The surface this binder covers is a mostly helical, strongly acidic face of a target called Coil containing protein. Glutamates and aspartates line it, interspersed with neutral polar side chains and a little exposed hydrocarbon. The binder is a 94-residue minibinder. Every structure and binding effect described here comes from computational prediction, not from measurement.

Target sequence: MPKVYHVKARKDYPNFGIKKGDQHYTWTLKTGPRTSREFRQIAPPRRSQLTTSEFLSTVYDLEDRLASVDNEDDARSLVDELNQLADEQDDKLSNMPEGLKQGPTGQQIEARAEGCREAANEIESLLDNHADEDDWEDTMHQVREVVINYE

Starting binder: MKISDIKFEAVPKYHERLRRLARYYRRKGLEAGLVEVEYEGKRYYAFAVQNKKGKVNVFGIWKITPDGEAVRASFREYREVREYVIEKLERESQ

Structure prediction before any mutation:
């Protein structure tokens, strides 16, 4: 992850809504071998903002939501989103040349899909098998402890 | 095929979590644990939970290597074996 700096703006940054004198956060993401993109905002950045990977950005947001989920509807939305993320990784893998599927990139994509699907299925099992209405706090506690093992 | 007390050490990455989950579900009166299954000539472990109505949830699929080691199944194996285990356990409970 890039280093995040907490600084006082020395000029206006209109593209970021920052005015001279504002305390804010800034960081830089590498977008290519010789290119990078600068970001600035008033609030501390979320972990998902500190990566150029669409997968990592998405899964970091899902992890944060999972850690604080407190109701069935939101938990079932997480199940659906994890399965969708796994499906996206499956599509990437299916589109790879066969020789590359066995290499490091293919193994990473496979692990990512598996980890998301496993977590989704574990959450779903917990939700489907609560004993009664008195059991929901215990169920949500177990759901919040589910780990997404995408590596 | 049946949910059994197969030692969770057979799936070492997850054995502590799976043991706790099995105990958690069993305290609720559910059957929970590992099943050994053969699918298309290959052997697998699956972690399954079955409620009193016979509905099954499965998460965690491991392929058993020829030397008896459990490794993570591929994504396609995961989906196919999971659906196979669910269908078989639900059918046998009727």
């Amino acid at each position: 992850m890039p280093k995040v700096y907490h600084v006082k703006a020395r000029k206006d940054y209109p593209n970021f809504g920052i005015k001279k004198g504002d305390q804010h956060y800034t960081w830089t993401l590498k977008t290519g071998p010789r290119t990078s993109r600068e970001f600035r905002q008033i609030a501390p950045p979320r972990r998902s903002q500190l990566t150029t990977s669409e997968f990592l950005s998405t899964v970091y947001d899902l992890e944060d939501r999972l850690a604080s989920v407190d109701n069935e509807d939101d938990a079932r939305s997480l199940v659906d989103e994890l399965n969708q993320l796994a499906d996206e990784q499956d599509d990437k893998l299916s589109n790879m040349p066969e020789g590359l599927k066995q290499g490091p990139t293919g193994q990473q994509i496979e692990a990512r899909a598996e980890g998301c699907r496993e977590a989704a299925n574990e959450i779903e099992s917990l939700l489907d098998n609560h004993a009664d209405e008195d059991d929901w706090e215990d169920t949500m506690h177990q759901v919040r402890e589910v780990v997404i093992n995408y590596e | 095929m049946k949910i059994s007390d197969i030692k969770f050490e057979a799936v070492p990455k997850y054995h502590e979590r799976l043991r706790r989950l099995a105990r958690y579900y069993r305290r609720k009166g559910l059957e929970a644990g590992l099943v050994e299954v053969e699918y298309e000539g290959k052997r697998y472990y699956a972690f399954a939970v079955q409620n009193k109505k016979g509905k099954v949830n499965v998460f965690g699929i491991w392929k058993i290597t020829p030397d008896g080691e459990a490794v993570r199944a591929s994504f396609r194996e995961y989906r196919e074996v999971r659906e196979y285990v669910i269908e078989k356990l639900e059918r046998e409970s009727q």

In the starting model, the binder's first helix sets Arg17, Leu21, Tyr24 and Tyr25 against the target around Glu122, Leu126 and Gln142. Its third strand lays Asn57 and Phe59 beside target Ser125, and its second helix reaches target Asp90 and Arg117. Each mutant is made from, and compared with, the current lead, which at first is this starting design.

The first mutant, p.Ala73Ser + p.Phe75Leu, is a far poorer predicted binder. In the lead, binder Ala73 sits in a loop and only grazes target Glu114, while Phe75, in the second helix, rests against target Asp90 and Arg117 and hydrogen-bonds through its backbone to Glu110. The mutant cannot be placed reliably on the target, so its contacts are unknown, and neither change can be blamed alone.

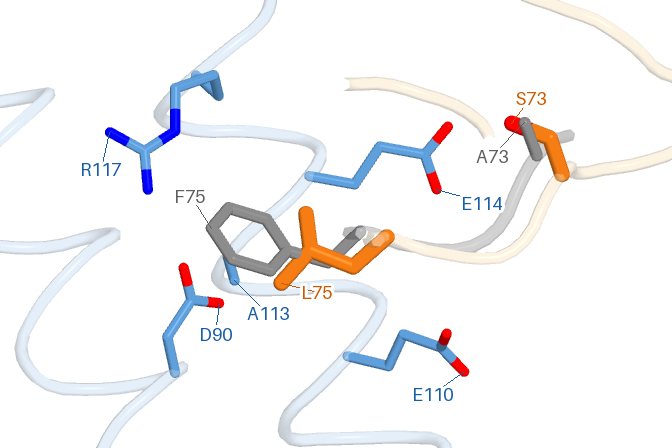
The site of p.Ala73Ser + p.Phe75Leu, with old side chains in gray, new ones in orange, and target residues including Asp90, Glu114 and Arg117 in blue. These views use one predicted model apiece and draw its polar contacts as dashes; the text follows the consensus of the predictions, so the two can differ.

With p.Tyr25Ser, predicted binding is greatly reduced. Binder Tyr25 extends from the first helix to lie against target Leu126 and Asn129, hydrogen-bonding to Ser125 and the backbone of Leu126. No dependable bound arrangement emerges for the mutant. Serine keeps a hydroxyl but lacks the ring's reach and broad surface, which is probably what this position needs.

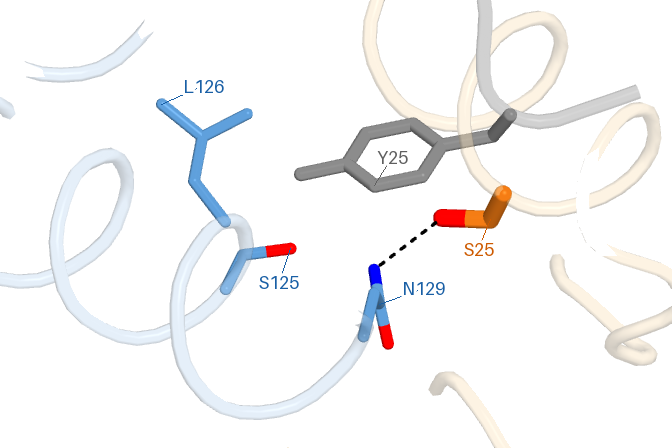
Binder p.Tyr25Ser beside target Ser125, Leu126 and Asn129.

The pair p.Tyr24Trp + p.Phe75Leu is expected to hurt badly. Binder Tyr24, in the first helix, leans on target Leu126 and Gln142, where tryptophan would need more room. The mutant's placement is too uncertain to show whether it fits. Leu75 has now appeared in two poor mutants, which casts suspicion on it without isolating its effect.

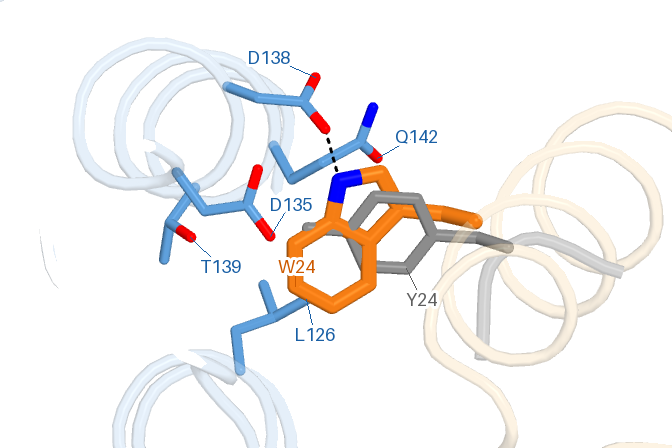
Binder p.Tyr24Trp with target Leu126, Asp138 and Gln142 nearby.

On the third strand, p.Lys55Phe is predicted to be very harmful. Binder Lys55 forms a salt bridge with target Asp128, and the mutant yields no trustworthy complex. Losing a positive charge near an acidic surface may matter, as may putting a large hydrophobic ring beside a carboxylate. This change cannot separate those explanations.

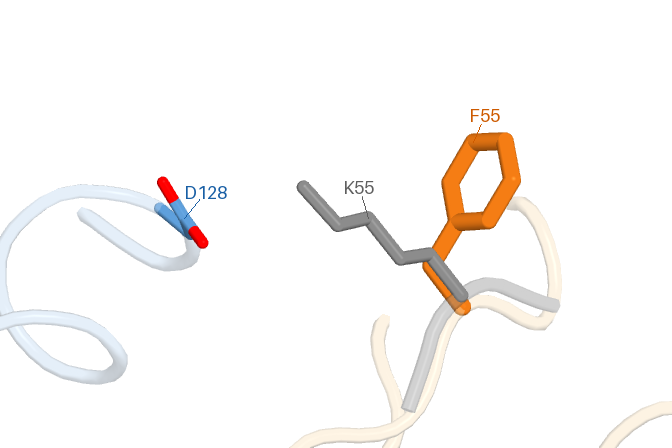
Binder p.Lys55Phe opposite target Asp128.

Predicted binding is also sharply reduced by p.Val58Leu + p.Phe75Tyr. Binder Val58, on the third strand, makes only glancing contact with target Asn121, so a larger residue might act through the binder's own fold. Tyr75 adds a hydroxyl to the ring that meets target Asp90 and Arg117. With no reliable model of the mutant complex, the cause stays open.

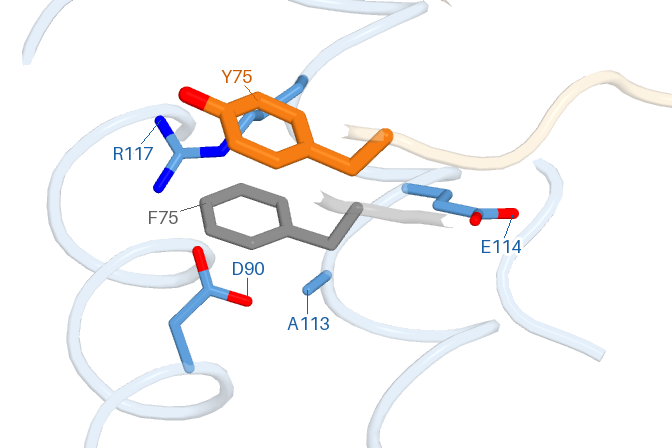
Binder p.Phe75Tyr among target Asp90, Ala113, Glu114 and Arg117.

The mutant p.Tyr14Arg is a better predicted binder and becomes the current lead. Binder Tyr14, in a loop, hydrogen-bonds to target Asn149, whereas arginine forms salt bridges with Glu118 and Glu122. Nearby, binder Arg72 gives up its bridge to target Glu118, and binder Tyr78 gains a hydrogen bond to it. The likely benefit is a long, positive side chain that can engage carboxylates one helical turn apart.

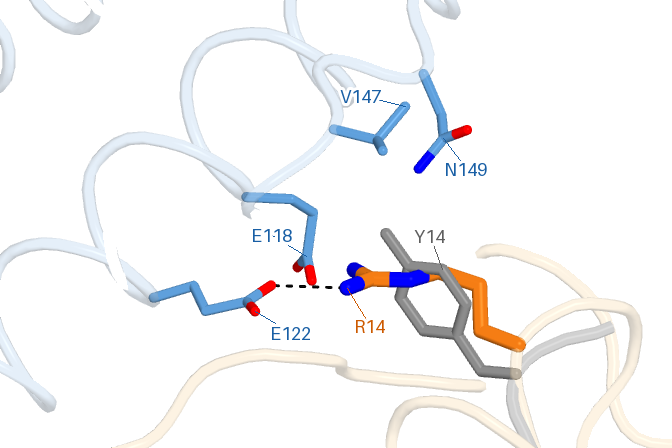
Binder p.Tyr14Arg with target Glu118, Glu122 and Asn149.

After p.Tyr25Trp + p.Leu30Ile, predicted binding is essentially unchanged, and the lead stays. Binder Trp25 covers target Ser125, Leu126 and Asn129, trading tyrosine's hydrogen bonds for one to the Asn129 backbone. In the following loop, Ile30 keeps leucine's contact with target Asn129 and also reaches Ala131. Set beside the serine result, this suggests that a large ring matters more at position 25 than any particular hydrogen bond.

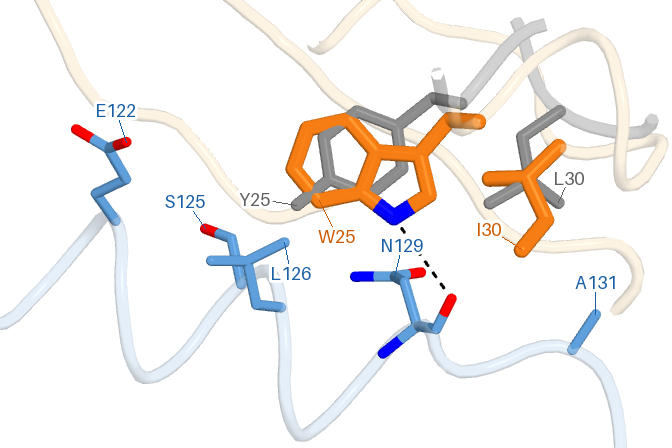
Binder p.Tyr25Trp + p.Leu30Ile by target Ser125, Leu126, Asn129 and Ala131.

Combining p.Arg14Gln + p.Arg72Lys gives a much poorer predicted binder, with no credible placement on the target. Glutamine removes the charge with which binder Arg14 engages target Glu118 and Glu122. Lysine keeps the charge of loop residue Arg72 but lacks its flat guanidinium group, which pairs with target Glu114. Either change could loosen the hold on this acidic stretch.

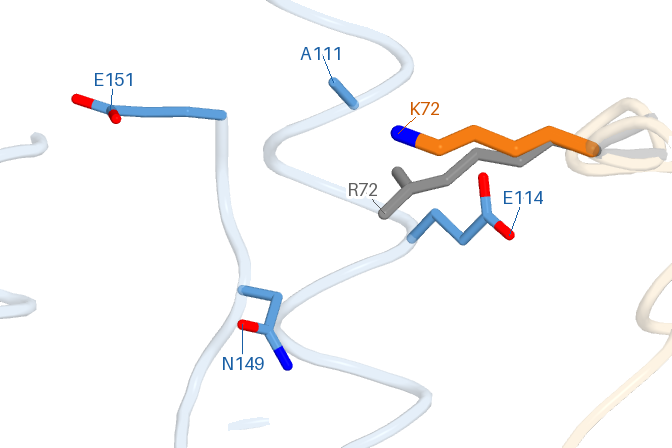
Binder p.Arg72Lys, overlaid on the lead's pose, near target Ala111, Glu114 and Glu151.

The changes p.Leu21Ala + p.Leu30Pro are predicted to be severely harmful. Binder Leu21, in the first helix, lies along target Glu122, and Leu30 rests on target Asn129; even polar side chains offer surface to pack against. The mutant's contacts cannot be assigned with confidence. Alanine may leave a gap, and proline may distort the loop, but their effects are not separable.

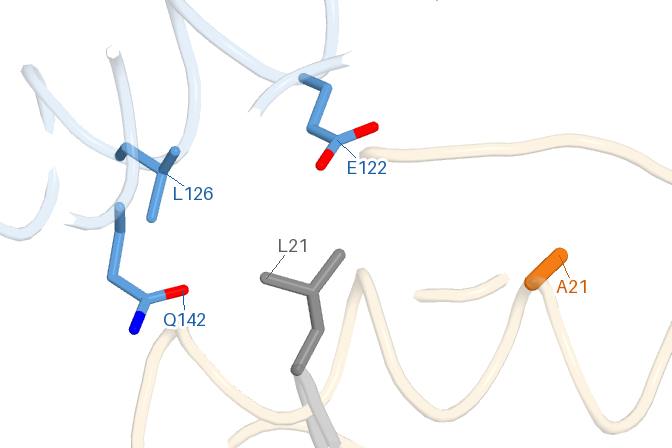
Binder p.Leu21Ala, superimposed on the lead's pose, with target Glu122, Leu126 and Gln142.

On its own, p.Arg17Ala is expected to hurt a great deal. In the current lead, binder Arg17 reaches from the first helix to form salt bridges with target Glu122 and Glu145 and hydrogen bonds with the side chain and backbone of Gln142. Alanine makes no lasting contact, and binder Gly60 and Tyr78 lose their hydrogen bonds to target Glu118. New bonds from binder Arg20 and Tyr24 apparently cannot replace this network.

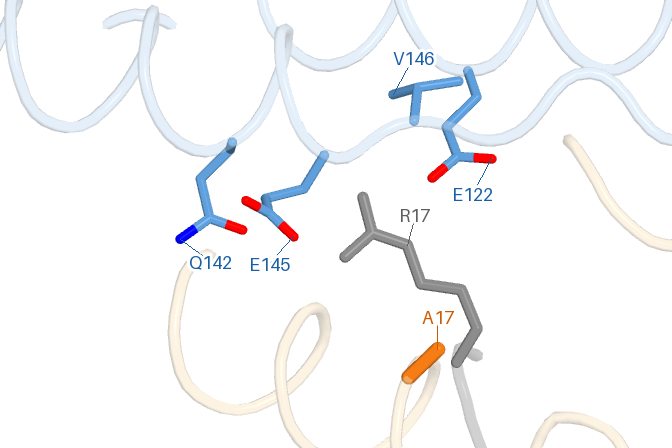
Binder p.Arg17Ala facing target Glu122, Gln142 and Glu145.

The strand change p.Phe59Asn is predicted to be harmless, though it is not kept. Binder Phe59 spans target Asn121, Glu122 and Ser125, while asparagine meets only Glu122. Binder Gly60 and Tyr78 again lose their bonds to target Glu118, and binder Arg27 gains a salt bridge to target Asp138. The ring seems dispensable despite its broad contact, unless that new bridge masks a cost.

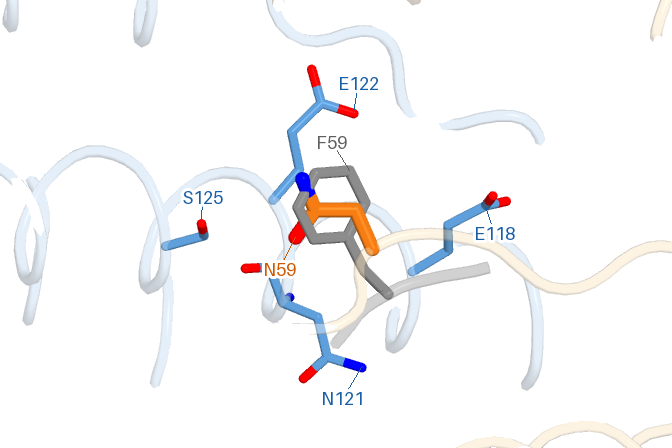
Binder p.Phe59Asn over target Asn121, Glu122 and Ser125.

With p.Phe75Asn + p.Arg79Asn, both in the second helix, predicted binding is improved, and this mutant takes over as the current lead. Binder Asn75 hydrogen-bonds to target Asp90, where phenylalanine only lay against Asp90 and Arg117. Binder Arg79 has no persistent contact, and its replacement just brushes target Arg117. An amide may suit this charged patch better than a ring, and removing Arg79 may ease repulsion from target Arg117. The credit belongs to the pair.

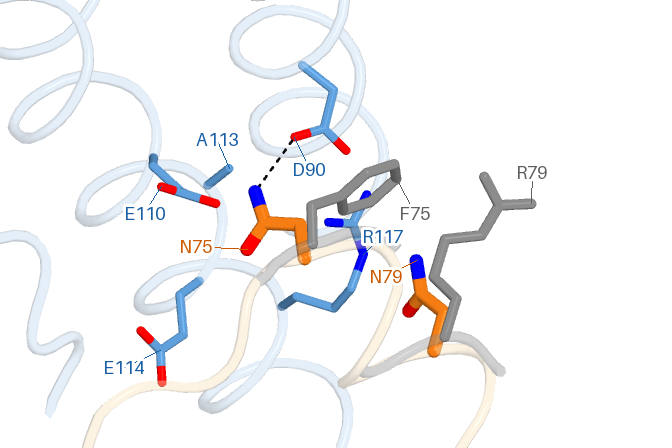
Binder p.Phe75Asn + p.Arg79Asn near target Asp90, Glu110 and Arg117.

A far poorer predicted binder results from p.Leu30Ser. Binder Ser30 hydrogen-bonds to target Asn129 in place of leucine's nonpolar contact. Farther away, binder Tyr78 loses contact with target Arg117, and the Gly60 and Tyr78 bonds to target Glu118 disappear. A hydrogen bond that must compete with water is probably poor compensation for the surface leucine covers.

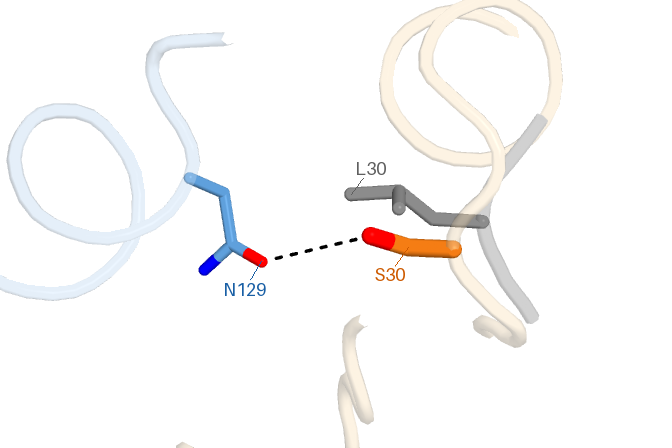
Binder p.Leu30Ser next to target Asn129.

The pair p.Tyr24Phe + p.Trp62Ala is expected to help, and both changes enter the current lead. Binder Phe24 keeps tyrosine's contacts with target Leu126 and Gln142, while position 62, on the third strand, has no stable target contact before or after. The differences lie elsewhere: binder Leu21 now reaches target Leu126, and binder Lys28 switches from target Asp135 to Asp134 and bonds to the Asn129 backbone. Binder Lys55 loses its bridge to target Asp128, so that bridge is not essential here. The first helix may settle more snugly, but which change is responsible is unknown.

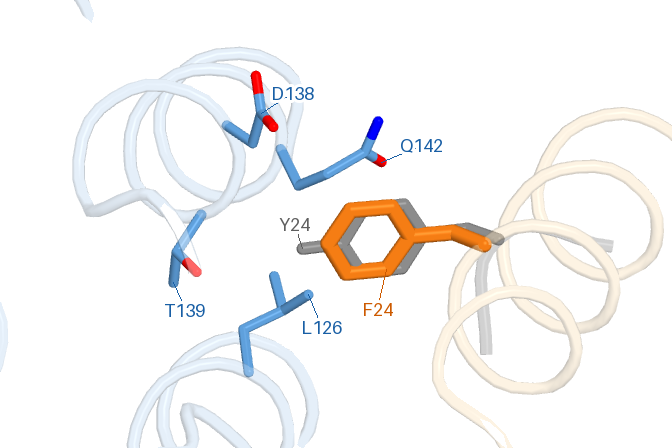
Binder p.Tyr24Phe with target Leu126, Asp138, Thr139 and Gln142.

Predicted binding is reduced by p.Leu30Phe. Binder Phe30 sits against target Asn129 just as leucine does, so the contacts do not explain the loss. Taken with the serine and isoleucine mutants, the result suggests that this loop position prefers a medium-sized aliphatic side chain.

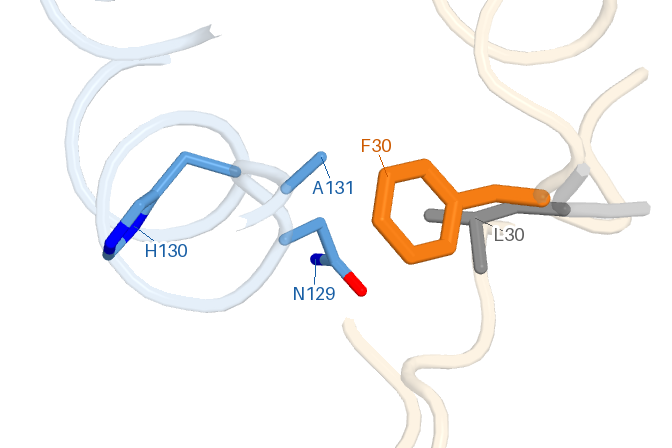
Binder p.Leu30Phe alongside target Asn129, His130 and Ala131.

The mutant p.Arg17Tyr + p.Asn79Trp is a poorer predicted binder. Binder Tyr17 touches and hydrogen-bonds to target Glu122, but lacks arginine's salt bridge there and its bonds to Gln142. Binder Trp79 makes fuller contact with target Arg117, while binder Leu21 slips off target Leu126. Given the alanine result, losing Arg17 is the likelier cause, although tryptophan may contribute.

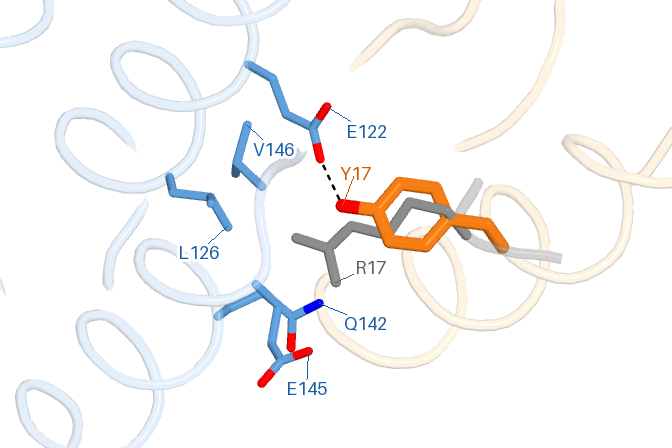
Binder p.Arg17Tyr amid target Glu122, Leu126, Gln142 and Glu145.

Together, p.Phe24Ile + p.Lys28Gly are predicted to be harmful. Binder Ile24 no longer reaches target Leu126 and only skims Gln142, and Gly28 loses lysine's links to target Asn129 and Asp134. Binder Leu21 also leaves target Leu126, though the Lys55 salt bridge returns. Thinner contact along the first helix is a plausible cause, and glycine may also destabilize the helix itself.

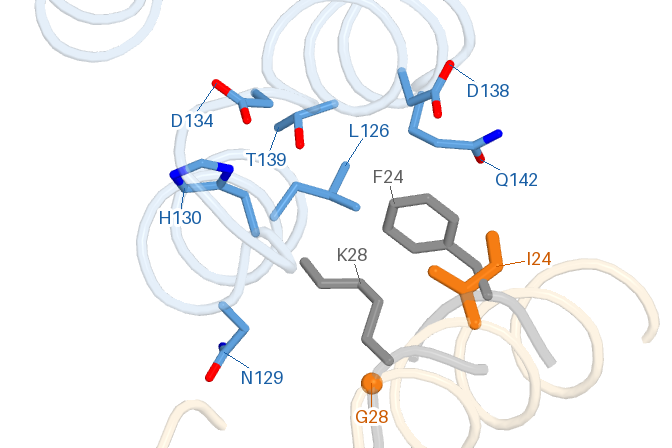
Binder p.Phe24Ile + p.Lys28Gly across from target Leu126, Asn129, Asp134 and Gln142.

Introducing p.Phe59Tyr + p.Ile61Gln on the third strand leaves predicted binding about the same, and neither change is kept. Binder Tyr59 covers target Asn121, Glu122 and Ser125 as phenylalanine does, and position 61 remains at the fringe of target Glu118. Some contacts shift elsewhere with no clear net effect, and position 59 again appears tolerant.

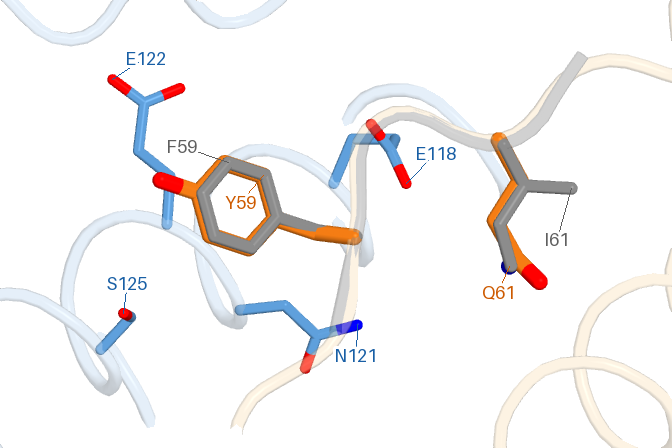
Binder p.Phe59Tyr + p.Ile61Gln with target Glu118, Asn121, Glu122 and Ser125.

The best design overall carries p.Tyr14Arg + p.Tyr24Phe + p.Trp62Ala + p.Phe75Asn + p.Arg79Asn. It is a far better predicted binder than the start, and its interface is modelled with confidence.

Final binder: MKISDIKFEAVPKRHERLRRLARFYRRKGLEAGLVEVEYEGKRYYAFAVQNKKGKVNVFGIAKITPDGEAVRASNREYNEVREYVIEKLERESQ

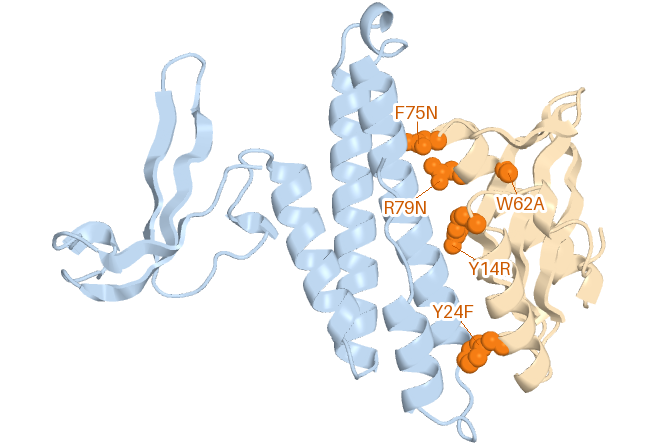
The whole final complex, with the target in pale blue, the binder in pale orange, and side chains that differ from the start as orange spheres.

Against this target, the predictions favor long, positive side chains facing the central glutamates: arginine at binder position 14 for target Glu118 and Glu122, and at 17 for Glu122 and Gln142. Binder Arg72 and Lys28 extend that charge pairing to either side. Around target Leu126 and Asn129, they favor a fitted hydrophobic cluster, with leucine at binder position 21, phenylalanine at 24, a large aromatic at 25, and leucine or perhaps isoleucine at 30. Near target Asp90 and Arg117, they favor asparagines at binder positions 75 and 79, while position 59 accepts either a ring or a small amide. The preferences at 21, 24, 28, 72, 75 and 79 rest on paired changes and are less certain.

The predictions argue against replacing the central arginines with neutral residues, shrinking the cluster's side chains, putting serine or phenylalanine at binder position 30, or putting phenylalanine at 55. They favor a binder that matches the acidic surface with well-placed charge while keeping the small patch around target Leu126 closely covered.